# Side-chain replacements in a nanobody against a ribonuclease P protein

The target was the ribonuclease P protein component from Flavobacteriaceae.

Target sequence: MDQSLGIEQRLKNKILIGKLFSQGSSVSKYPLRLVYLKTEHNPETTIKVAVSVSKRSFKKAVDRNRIKRLIREVYRLNKILFTEQVAGESYAFIFLYTGREMPVFDELQNTLVKLSEKFKQQLNT

Starting nanobody, numbered sequentially along the chain: EVQLVESGGRLVRTGGSLRLSCAASGRTDHMYAMGWFRQAPGKEREVVAAIFLEIGLYWHADFVKGRFTISRDNAKNTVYLQMNSLKPEDTAVYYCAAKSYSSDNGQPVRYWGQGTQVTVSS

This is the structural model for those sequences.
């Protein structure tokens, strides 16, 4: 199972940012929120991901970067929970960190699992 | 709650430039994206430019690419739309929009400003 999160899986397509803004959907489980959009099929990558951390909540760039890195790592190790739900379709994801304290890996992992269940539920409705 | 106030719309000549501003106030700590829409007479509102706050990703519609630039001032919760090389077809009411959520687990909410009129004369 490939658990890497390479440059192909990072959200760099500026066209998708506009569509995420105008048409994107979301699910949330504190302290994470996922904003997502189904995109045109790309057999090389199924999900492209970006992570956002508020400057208001974390004034130091090192803290924001640490949170972003941690969320990317938790996602990388658990991305199957999302990729299995999309059945080969392509998506753009933005994870928003909505917490006010520095996160802990195990808490984020538990949150991501619950978030994937909400994602699955929202896709089936 | 988030309030959005646009300013800067006016009459300009073809080829001219204009900068729109949108100031956000209220509960802005849950705001994660801002952008601009426009609505010309008899047309549907269309997205012009957007930015997802804090991740540094921004976007411009193809019909304004190279002419309009979205930017922000995080210290003031303000986004700008720099509009250059204006054409008569850019005439529209320009609306600021923001995406936010009402609580940590709440549903996302989109907020709109009142709109600011941009008129480009021949």
């Amino acid at each position: 199972m490939d658990q890497s999160l390479g440059i192909e899986q990072r959200l760099k397509n500026k066209i998708l940012i506009g569509k995420l803004f105008s048409q994107g959907s979301s699910v949330s489980k504190y302290p994470l929120r996922l904003v997502y959009l189904k995109t045109e099929h790309n057999p090389e990558t199924t999900i492209k991901v970006a992570v956002s951390v508020s400057k208001r909540s974390f004034k130091k760039a090192v803290d924001r970067n640490r949170i972003k890195r941690l969320i990317r790592e938790v996602y990388r190790l658990n991305k199957i929970l999302f990729t299995e739900q999309v059945a080969g379709e392509s998506y753009a994801f933005i994870f928003l960190y909505t917490g006010r304290e520095m996160p802990v890996f195990d808490e984020l992992q538990n949150t991501l699992v619950k978030l994937s269940e909400k994602f699955k539920q929202q896709l089936n409705t | 709650e988030v309030q959005l106030v646009e300013s800067g719309g006016r009459l300009v000549r073809t080829g001219g430039s204009l900068r729109l501003s949108c100031a956000a106030s209220g509960r802005t700590d849950h705001m994660y994206a801002m952008g601009w829409f426009r609505q010309a007479p008899g047309k549907e509102r269309e997205v012009v430019a957007a930015i997802f706050l804090e991740i540094g990703l921004y976007w411009h519609a193809d019909f304004v690419k190279g002419r309009f630039t979205i930017s922000r001032d995080n210290a003031k919760n303000t986004v700008y739309l720099q509009m250059n090389s204006l054409k008569p077809e850019d005439t529209a009411v320009y609306y600021c929009a923001a995406k936010s959520y009402s609580s940590d687990n709440g549903q996302p909410v989109r907020y709109w400003g009142q709109g600011t009129q941009v008129t480009v004369s021949s």

All structures and effects on binding described here were computed predictions, not laboratory measurements.

(1) The first mutant combined Gly35→Arg and Trp59→Arg. In the starting binder, Gly35 in CDR1 grazed target Phe21, while Trp59 in CDR2 lay against the target's helical Lys14, Ile17 and Gly18. The predicted outcome was a large loss of affinity. No reliable pose emerged, perhaps because two positive charges suited this partly nonpolar, partly basic surface poorly. The starting design remained the template, the best design so far and the basis for the next mutant.

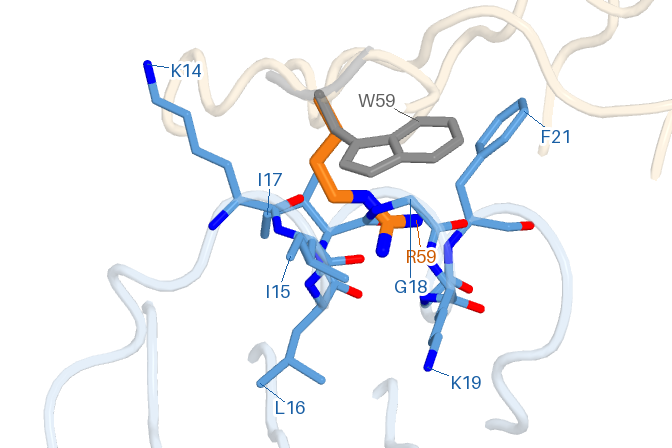
Trp59→Arg overlaid on the template's pose near target Lys14, Ile17 and Gly18, with the old side chain gray, the new one orange and target residues blue. Each close-up shows one of several predicted models, with close polar atoms joined by dashes; the text counts only contacts that most of the models share.

(2) Ala33→Trp and Lys99→Phe changed two binder residues touching target Phe21; Lys99, in CDR3, also hydrogen-bonded to its backbone. Adding the pair was expected to make binding much weaker. The mutant could not be placed with confidence. Crowding of two more rings around Phe21 was a plausible cause.

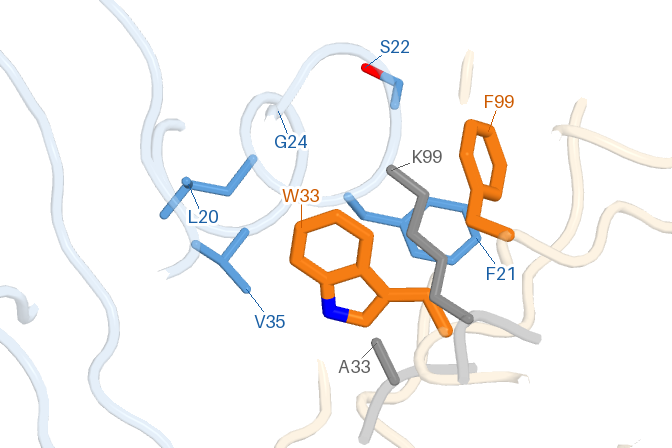
Lys99→Phe and Ala33→Trp near target Leu20, Phe21 and Ser22.

(3) Phe52→Ile and Tyr58→Pro both fell in CDR2, where Phe52 contacted target Phe21 and Val35 and Tyr58 had no consistent partner. This binder was predicted to bind far less avidly than the template. Its pose was uncertain; either the missing ring at 52 or a backbone distorted by proline could have been responsible.

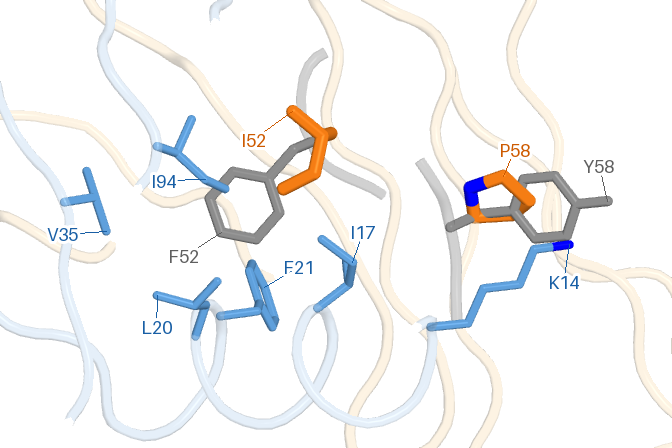
Phe52→Ile and Tyr58→Pro overlaid on the template's pose near target Ile17, Phe21 and Val35.

(4) Phe52→Tyr added a hydroxyl to the ring facing target Phe21 and Val35, and Ala97→Gln enlarged a CDR3 residue that just reached Phe21. The computed outcome was a loss of affinity. Tyr52 contacted target Phe21 and Ile94 and hydrogen-bonded to the Phe21 backbone, while Gln97 stayed marginal. The new bond may not have repaid the cost of burying polar groups.

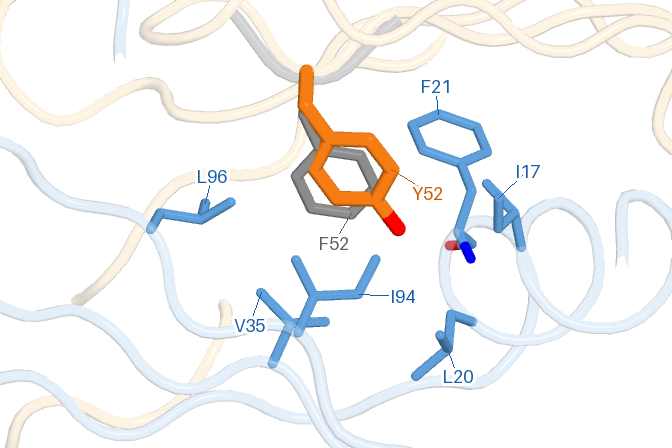
Phe52→Tyr near target Leu20, Phe21 and Ile94, with the template overlaid on the mutant's pose.

(5) Ile55→Leu altered a CDR2 residue resting on target Ser52, and Gly106→Asp a CDR3 residue with no stable contact. Together they were expected to make binding tighter. Leu55 reached target strand residues Ala50, Ser52 and Ile94. Asp106 hydrogen-bonded through its backbone to target Ser26 and Arg33, touched Val27, bonded to the Ser28 backbone and formed a salt bridge with Lys118. Further backbone hydrogen bonds joined binder Ser102 and Asn105 to target Arg33, and binder Thr28 to target Arg56. A better nonpolar fit and an anchored CDR3 may both have contributed. This mutant became the template.

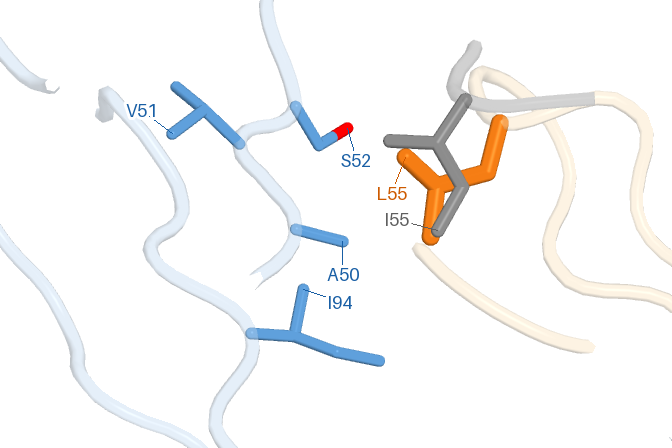
Ile55→Leu beside target Ala50, Ser52 and Ile94.

(6) Met34→Arg was paired with Glu54→Arg. Binder Met34 brushed target Phe21, while Glu54 lay against target Ser54 and hydrogen-bonded to the Lys55 backbone. The prediction was a large loss of affinity, with no dependable pose. Arg54 may have been repelled by the target loop bearing Lys55 and Arg56, and Arg34 may have disturbed the nanobody's core.

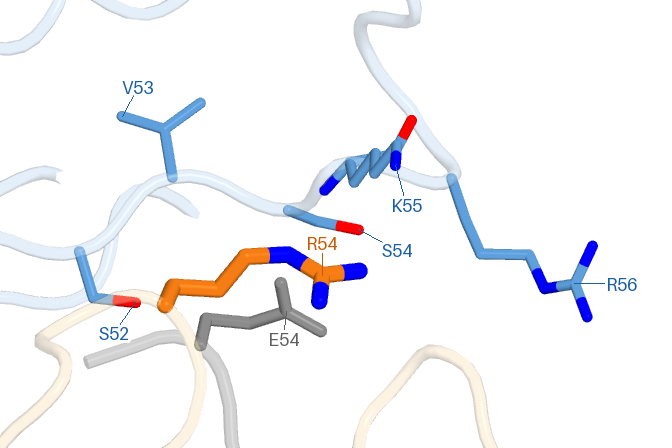
Glu54→Arg beside target Ser54, Lys55 and Arg56.

(7) Tyr32→Asn changed a CDR1 ring covering target Val35 and Leu96, and Tyr58→Phe a residue skimming target Lys14. These replacements were expected to weaken binding greatly. Asn32 scarcely reached Leu96. Binder Tyr101 shifted from target Thr98 to Val35, and binder Val47 and Asn77 lost their respective contacts with target Phe21 and Arg56. Uncovering the nonpolar strand surface seemed the likelier cause.

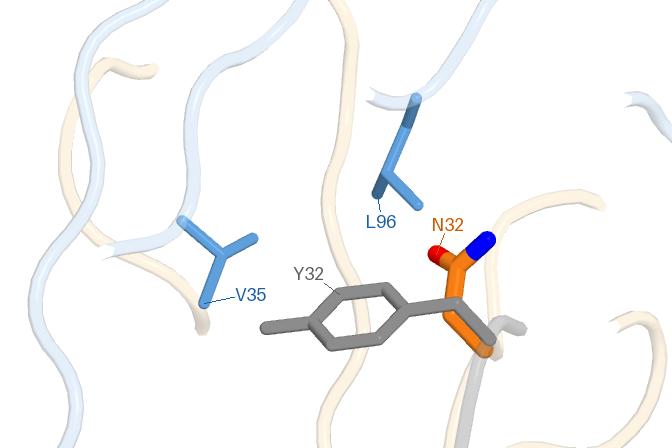
Tyr32→Asn beside target Val35 and Leu96.

(8) Asp29→Thr and Leu57→Ala affected, respectively, a faint contact with target Arg56 and a firmer one with target Ile17. The mutant was predicted to bind about as avidly as the template, which was retained. Both contacts persisted, suggesting that neither the charge at 29 nor the bulk at 57 was essential.

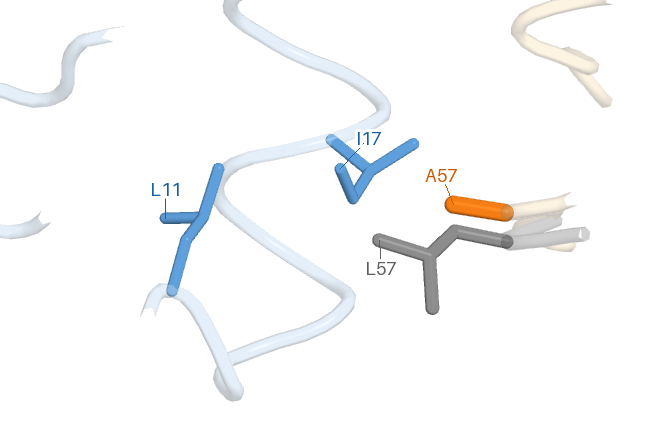
Leu57→Ala near target Leu11 and Ile17.

(9) Phe52→Ile was combined with Glu54→Ile. In this template Phe52 sat among target Ile17, Leu20, Phe21 and Ile94, and Glu54 held the target loop at Ser54 and Lys55. The modelled outcome was a large loss of affinity. No trustworthy pose was available to explain it, although both an aromatic ring and a hydrogen-bonding side chain had been removed.

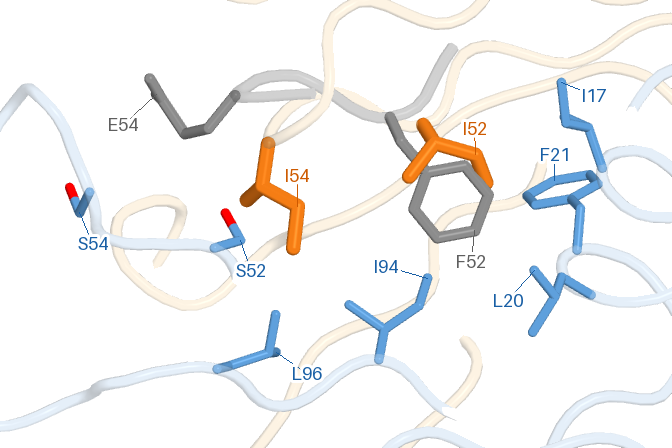
Phe52→Ile and Glu54→Ile near target Phe21, Ser54 and Ile94.

(10) Tyr32→Val shortened the side chain over target Val35 and Leu96, and Asp106→Ser changed the partner of target Ser26, Val27, Ser28, Arg33 and Lys118. Adding both was expected to make binding much weaker. Val32 kept only Leu96, Ser106 merely grazed Arg33, and binder Asn105 lost its bond to Arg33. Binder Tyr101 again moved from target Thr98 to Val35, and binder Lys99 gained a bond to the target Leu20 backbone, apparently too little to offset the losses.

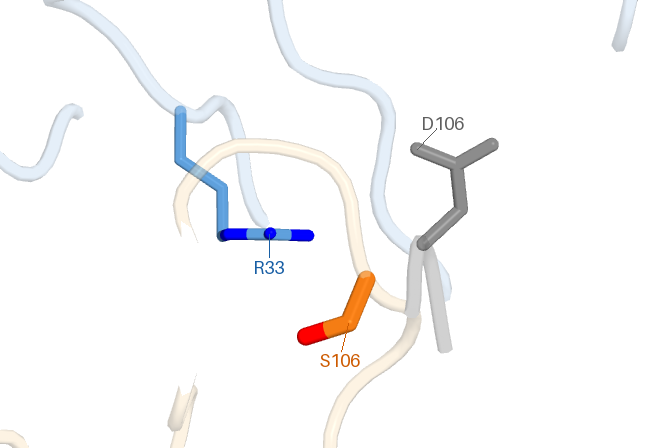
Asp106→Ser near target Arg33, with the template overlaid on the mutant's pose.

(11) Lys99→Leu and Arg110→Phe exchanged two CDR3 charges for nonpolar groups. Lys99 had touched target Phe21 and hydrogen-bonded to the backbone there and at Gly24; Arg110 had bonded to the target Ser22 backbone. The mutant was predicted to bind more avidly than the template. Both new residues rested against Phe21, with those hydrogen bonds gone. Enclosing the ring in nonpolar side chains was probably worth more than the polar contacts. This mutant became the template.

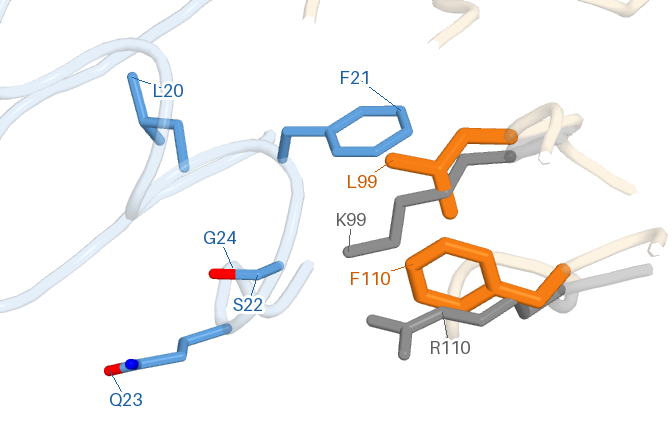
Lys99→Leu and Arg110→Phe near target Phe21, Ser22 and Gly24.

(12) Ala33→Gly removed a methyl group touching target Phe21, and Pro108→Asn changed a CDR3 residue in light contact with target Gly24 and Ser26. The predicted outcome was a gain of affinity. Gly33 hardly met Phe21, but Asn108 hydrogen-bonded to Ser26 and the Gly24 backbone. Binder Tyr101 gained target Leu96, binder Gln107 traded a bond to target Gln122 for a backbone bond to Arg33, and binder Val47 left Phe21. The extended polar network offered a likely explanation, though neither replacement was tested alone. Both entered the template.

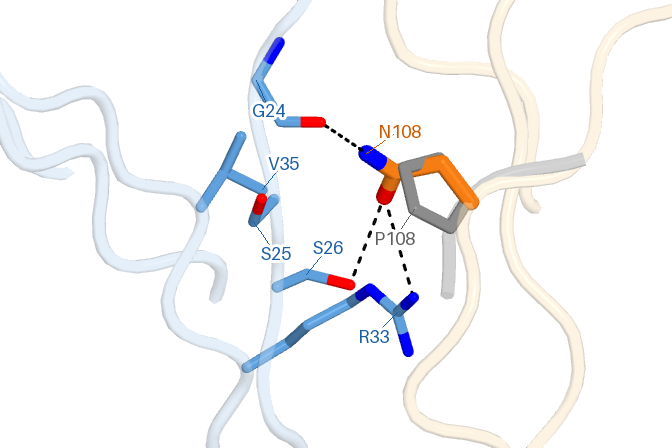
Pro108→Asn beside target Gly24, Ser25 and Ser26.

(13) Tyr58→Thr altered a residue just reaching target Ile17, and Tyr101→His a CDR3 ring spanning target Arg33, Leu96 and Thr98. The pair was expected to make binding much weaker. Thr58 stayed peripheral, His101 lost Leu96, and binder Asp106 lost its backbone bonds to target Ser26 and Arg33. The smaller, more polar ring may have loosened CDR3.

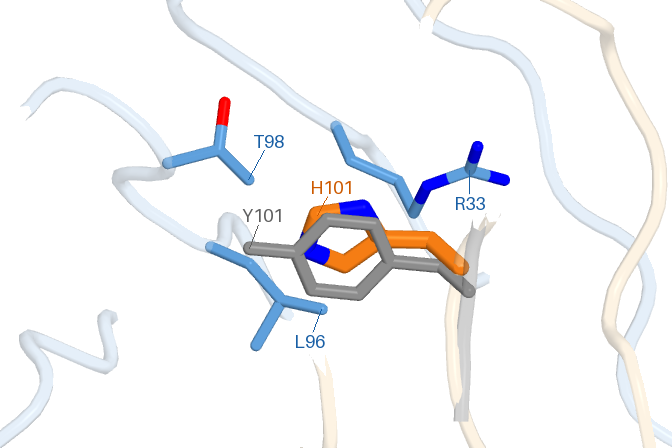
Tyr101→His beside target Arg33, Leu96 and Thr98.

(14) Phe52→Ile and Tyr101→His changed two rings, the first contacting target Ile17, Leu20, Phe21 and Ile94, the second target Arg33, Leu96 and Thr98. This binder was predicted to bind far less avidly than the template. It had no well-defined pose, possibly because two nonpolar contacts had been reduced at once.

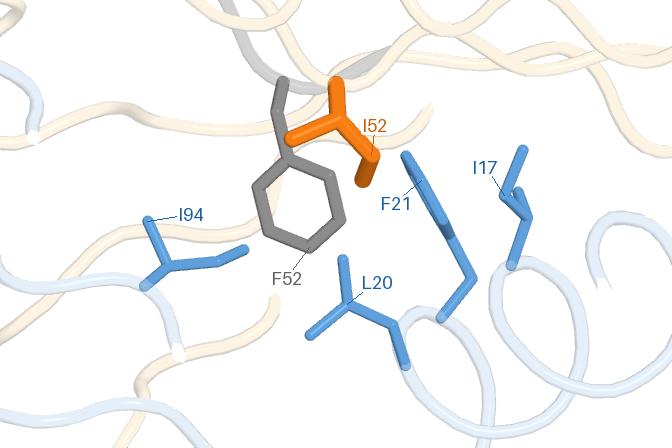
Phe52→Ile among target Ile17, Leu20, Phe21 and Ile94.

(15) Phe52→His changed the ring in that same target pocket, and Leu99→Met another neighbor of target Phe21. The computed outcome was a large loss of affinity. The complex could not be modelled reliably. Histidine was perhaps too polar for the pocket, although an effect of methionine could not be excluded.

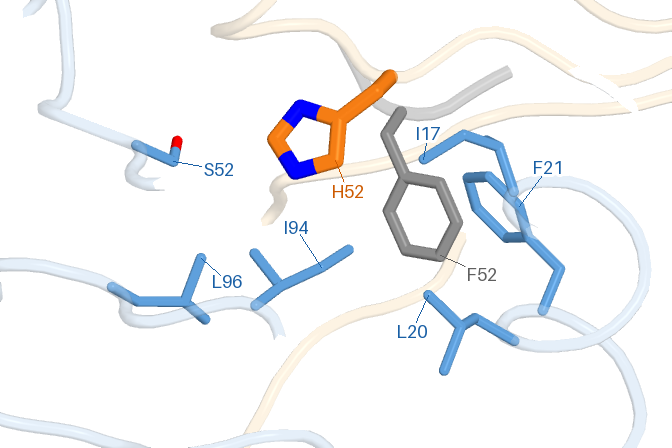
Phe52→His near target Ile17, Leu20, Phe21 and Ile94.

(16) Phe52→Ile and Phe110→Asn replaced two binder rings that both leaned on target Phe21. Adding them was expected to make binding weaker. Ile52 only brushed target Leu20 and Ile94, while Asn110 hydrogen-bonded to the Phe21 backbone. Neighboring contacts rearranged, with binder Ala97 taking over from binder Ala50 against Phe21, but apparently did not make up for the rings.

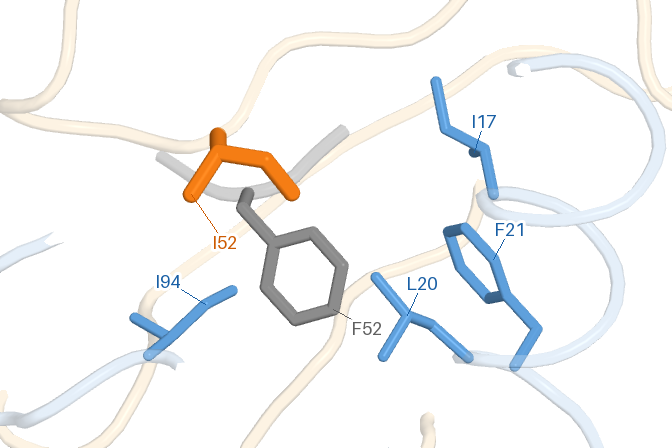
Phe52→Ile beside target Ile17, Leu20, Phe21 and Ile94.

(17) Phe52→Ile, in the pocket formed by target Ile17, Leu20, Phe21 and Ile94, was joined by Leu57→Ala, next to Ile17. The mutant was predicted to bind less avidly than the template. Ala57 still touched Ile17, whereas Ile52 retained only Ile94. Since Ala57 had been tolerated in mutant 8, the likelier cause was isoleucine's failure to bridge the target's helix and sheet.

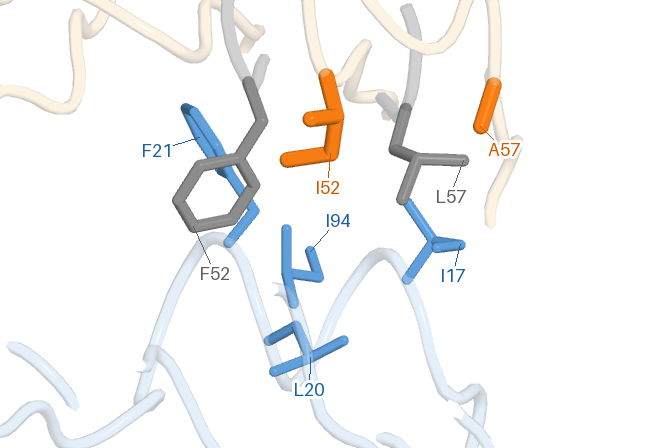
Phe52→Ile and Leu57→Ala near target Ile17, Phe21 and Ile94.

(18) Met34→Gly and Tyr58→Lys changed residues in glancing contact with target Phe21 and Ile17, respectively. The predicted outcome was essentially no change in affinity. Both light contacts remained, though binder Val47 lost target Ser22. Neither original side chain seemed to contribute much to the interface, and the template was kept.

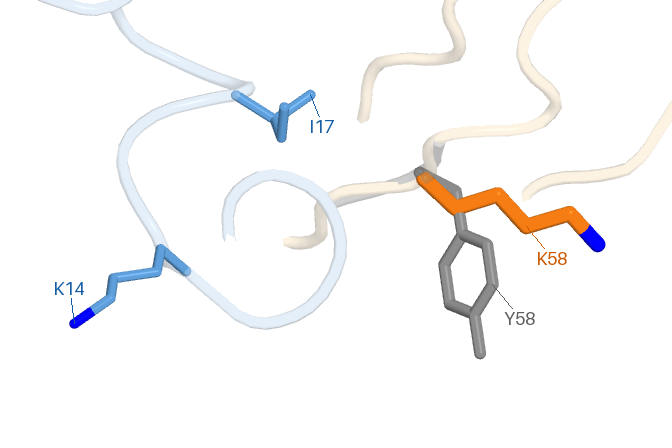
Tyr58→Lys near target Lys14 and Ile17.

The best design overall was mutant 12, carrying Ala33→Gly, Ile55→Leu, Lys99→Leu, Gly106→Asp, Pro108→Asn and Arg110→Phe. It was predicted to bind far better than the starting nanobody, and its interface was modelled with confidence.

Final sequence: EVQLVESGGRLVRTGGSLRLSCAASGRTDHMYGMGWFRQAPGKEREVVAAIFLELGLYWHADFVKGRFTISRDNAKNTVYLQMNSLKPEDTAVYYCAALSYSSDNDQNVFYWGQGTQVTVSS

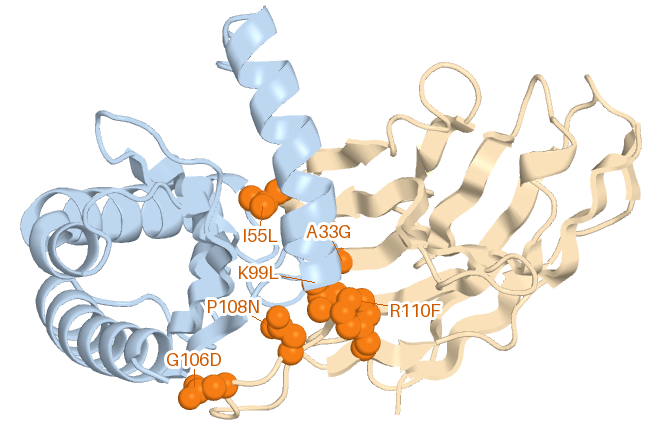
The whole final complex, with the target pale blue, the binder pale orange and the side chains that differ from the start as orange spheres.

The predictions favored a nonpolar enclosure for target Phe21, built from binder Phe37, Ala50, Phe52, Leu99 and Phe110, with Trp59 along the same target helix. At binder position 52 they favored phenylalanine, which reached both helix and sheet; every mutant with isoleucine, tyrosine or histidine there fared worse, although each carried a second replacement. Over the target's sheet, the preferred design placed Leu55 and the broad rings of Tyr32 and Tyr101.

Around this core, the predictions favored polar partners: binder Glu54 at the target's basic loop, Asp106 beside target Lys118 and the Ser26–Ser28 strand, and Asn108 at target Gly24 and Ser26. Binder positions 29, 34, 57 and 58 tolerated some changes. The combinations to avoid, by these predictions, were those that put arginine near target Phe21 or the basic loop, crowded Phe21 with rings at binder positions 33 and 99, or shrank the aromatic side chains at binder positions 32, 52 and 101.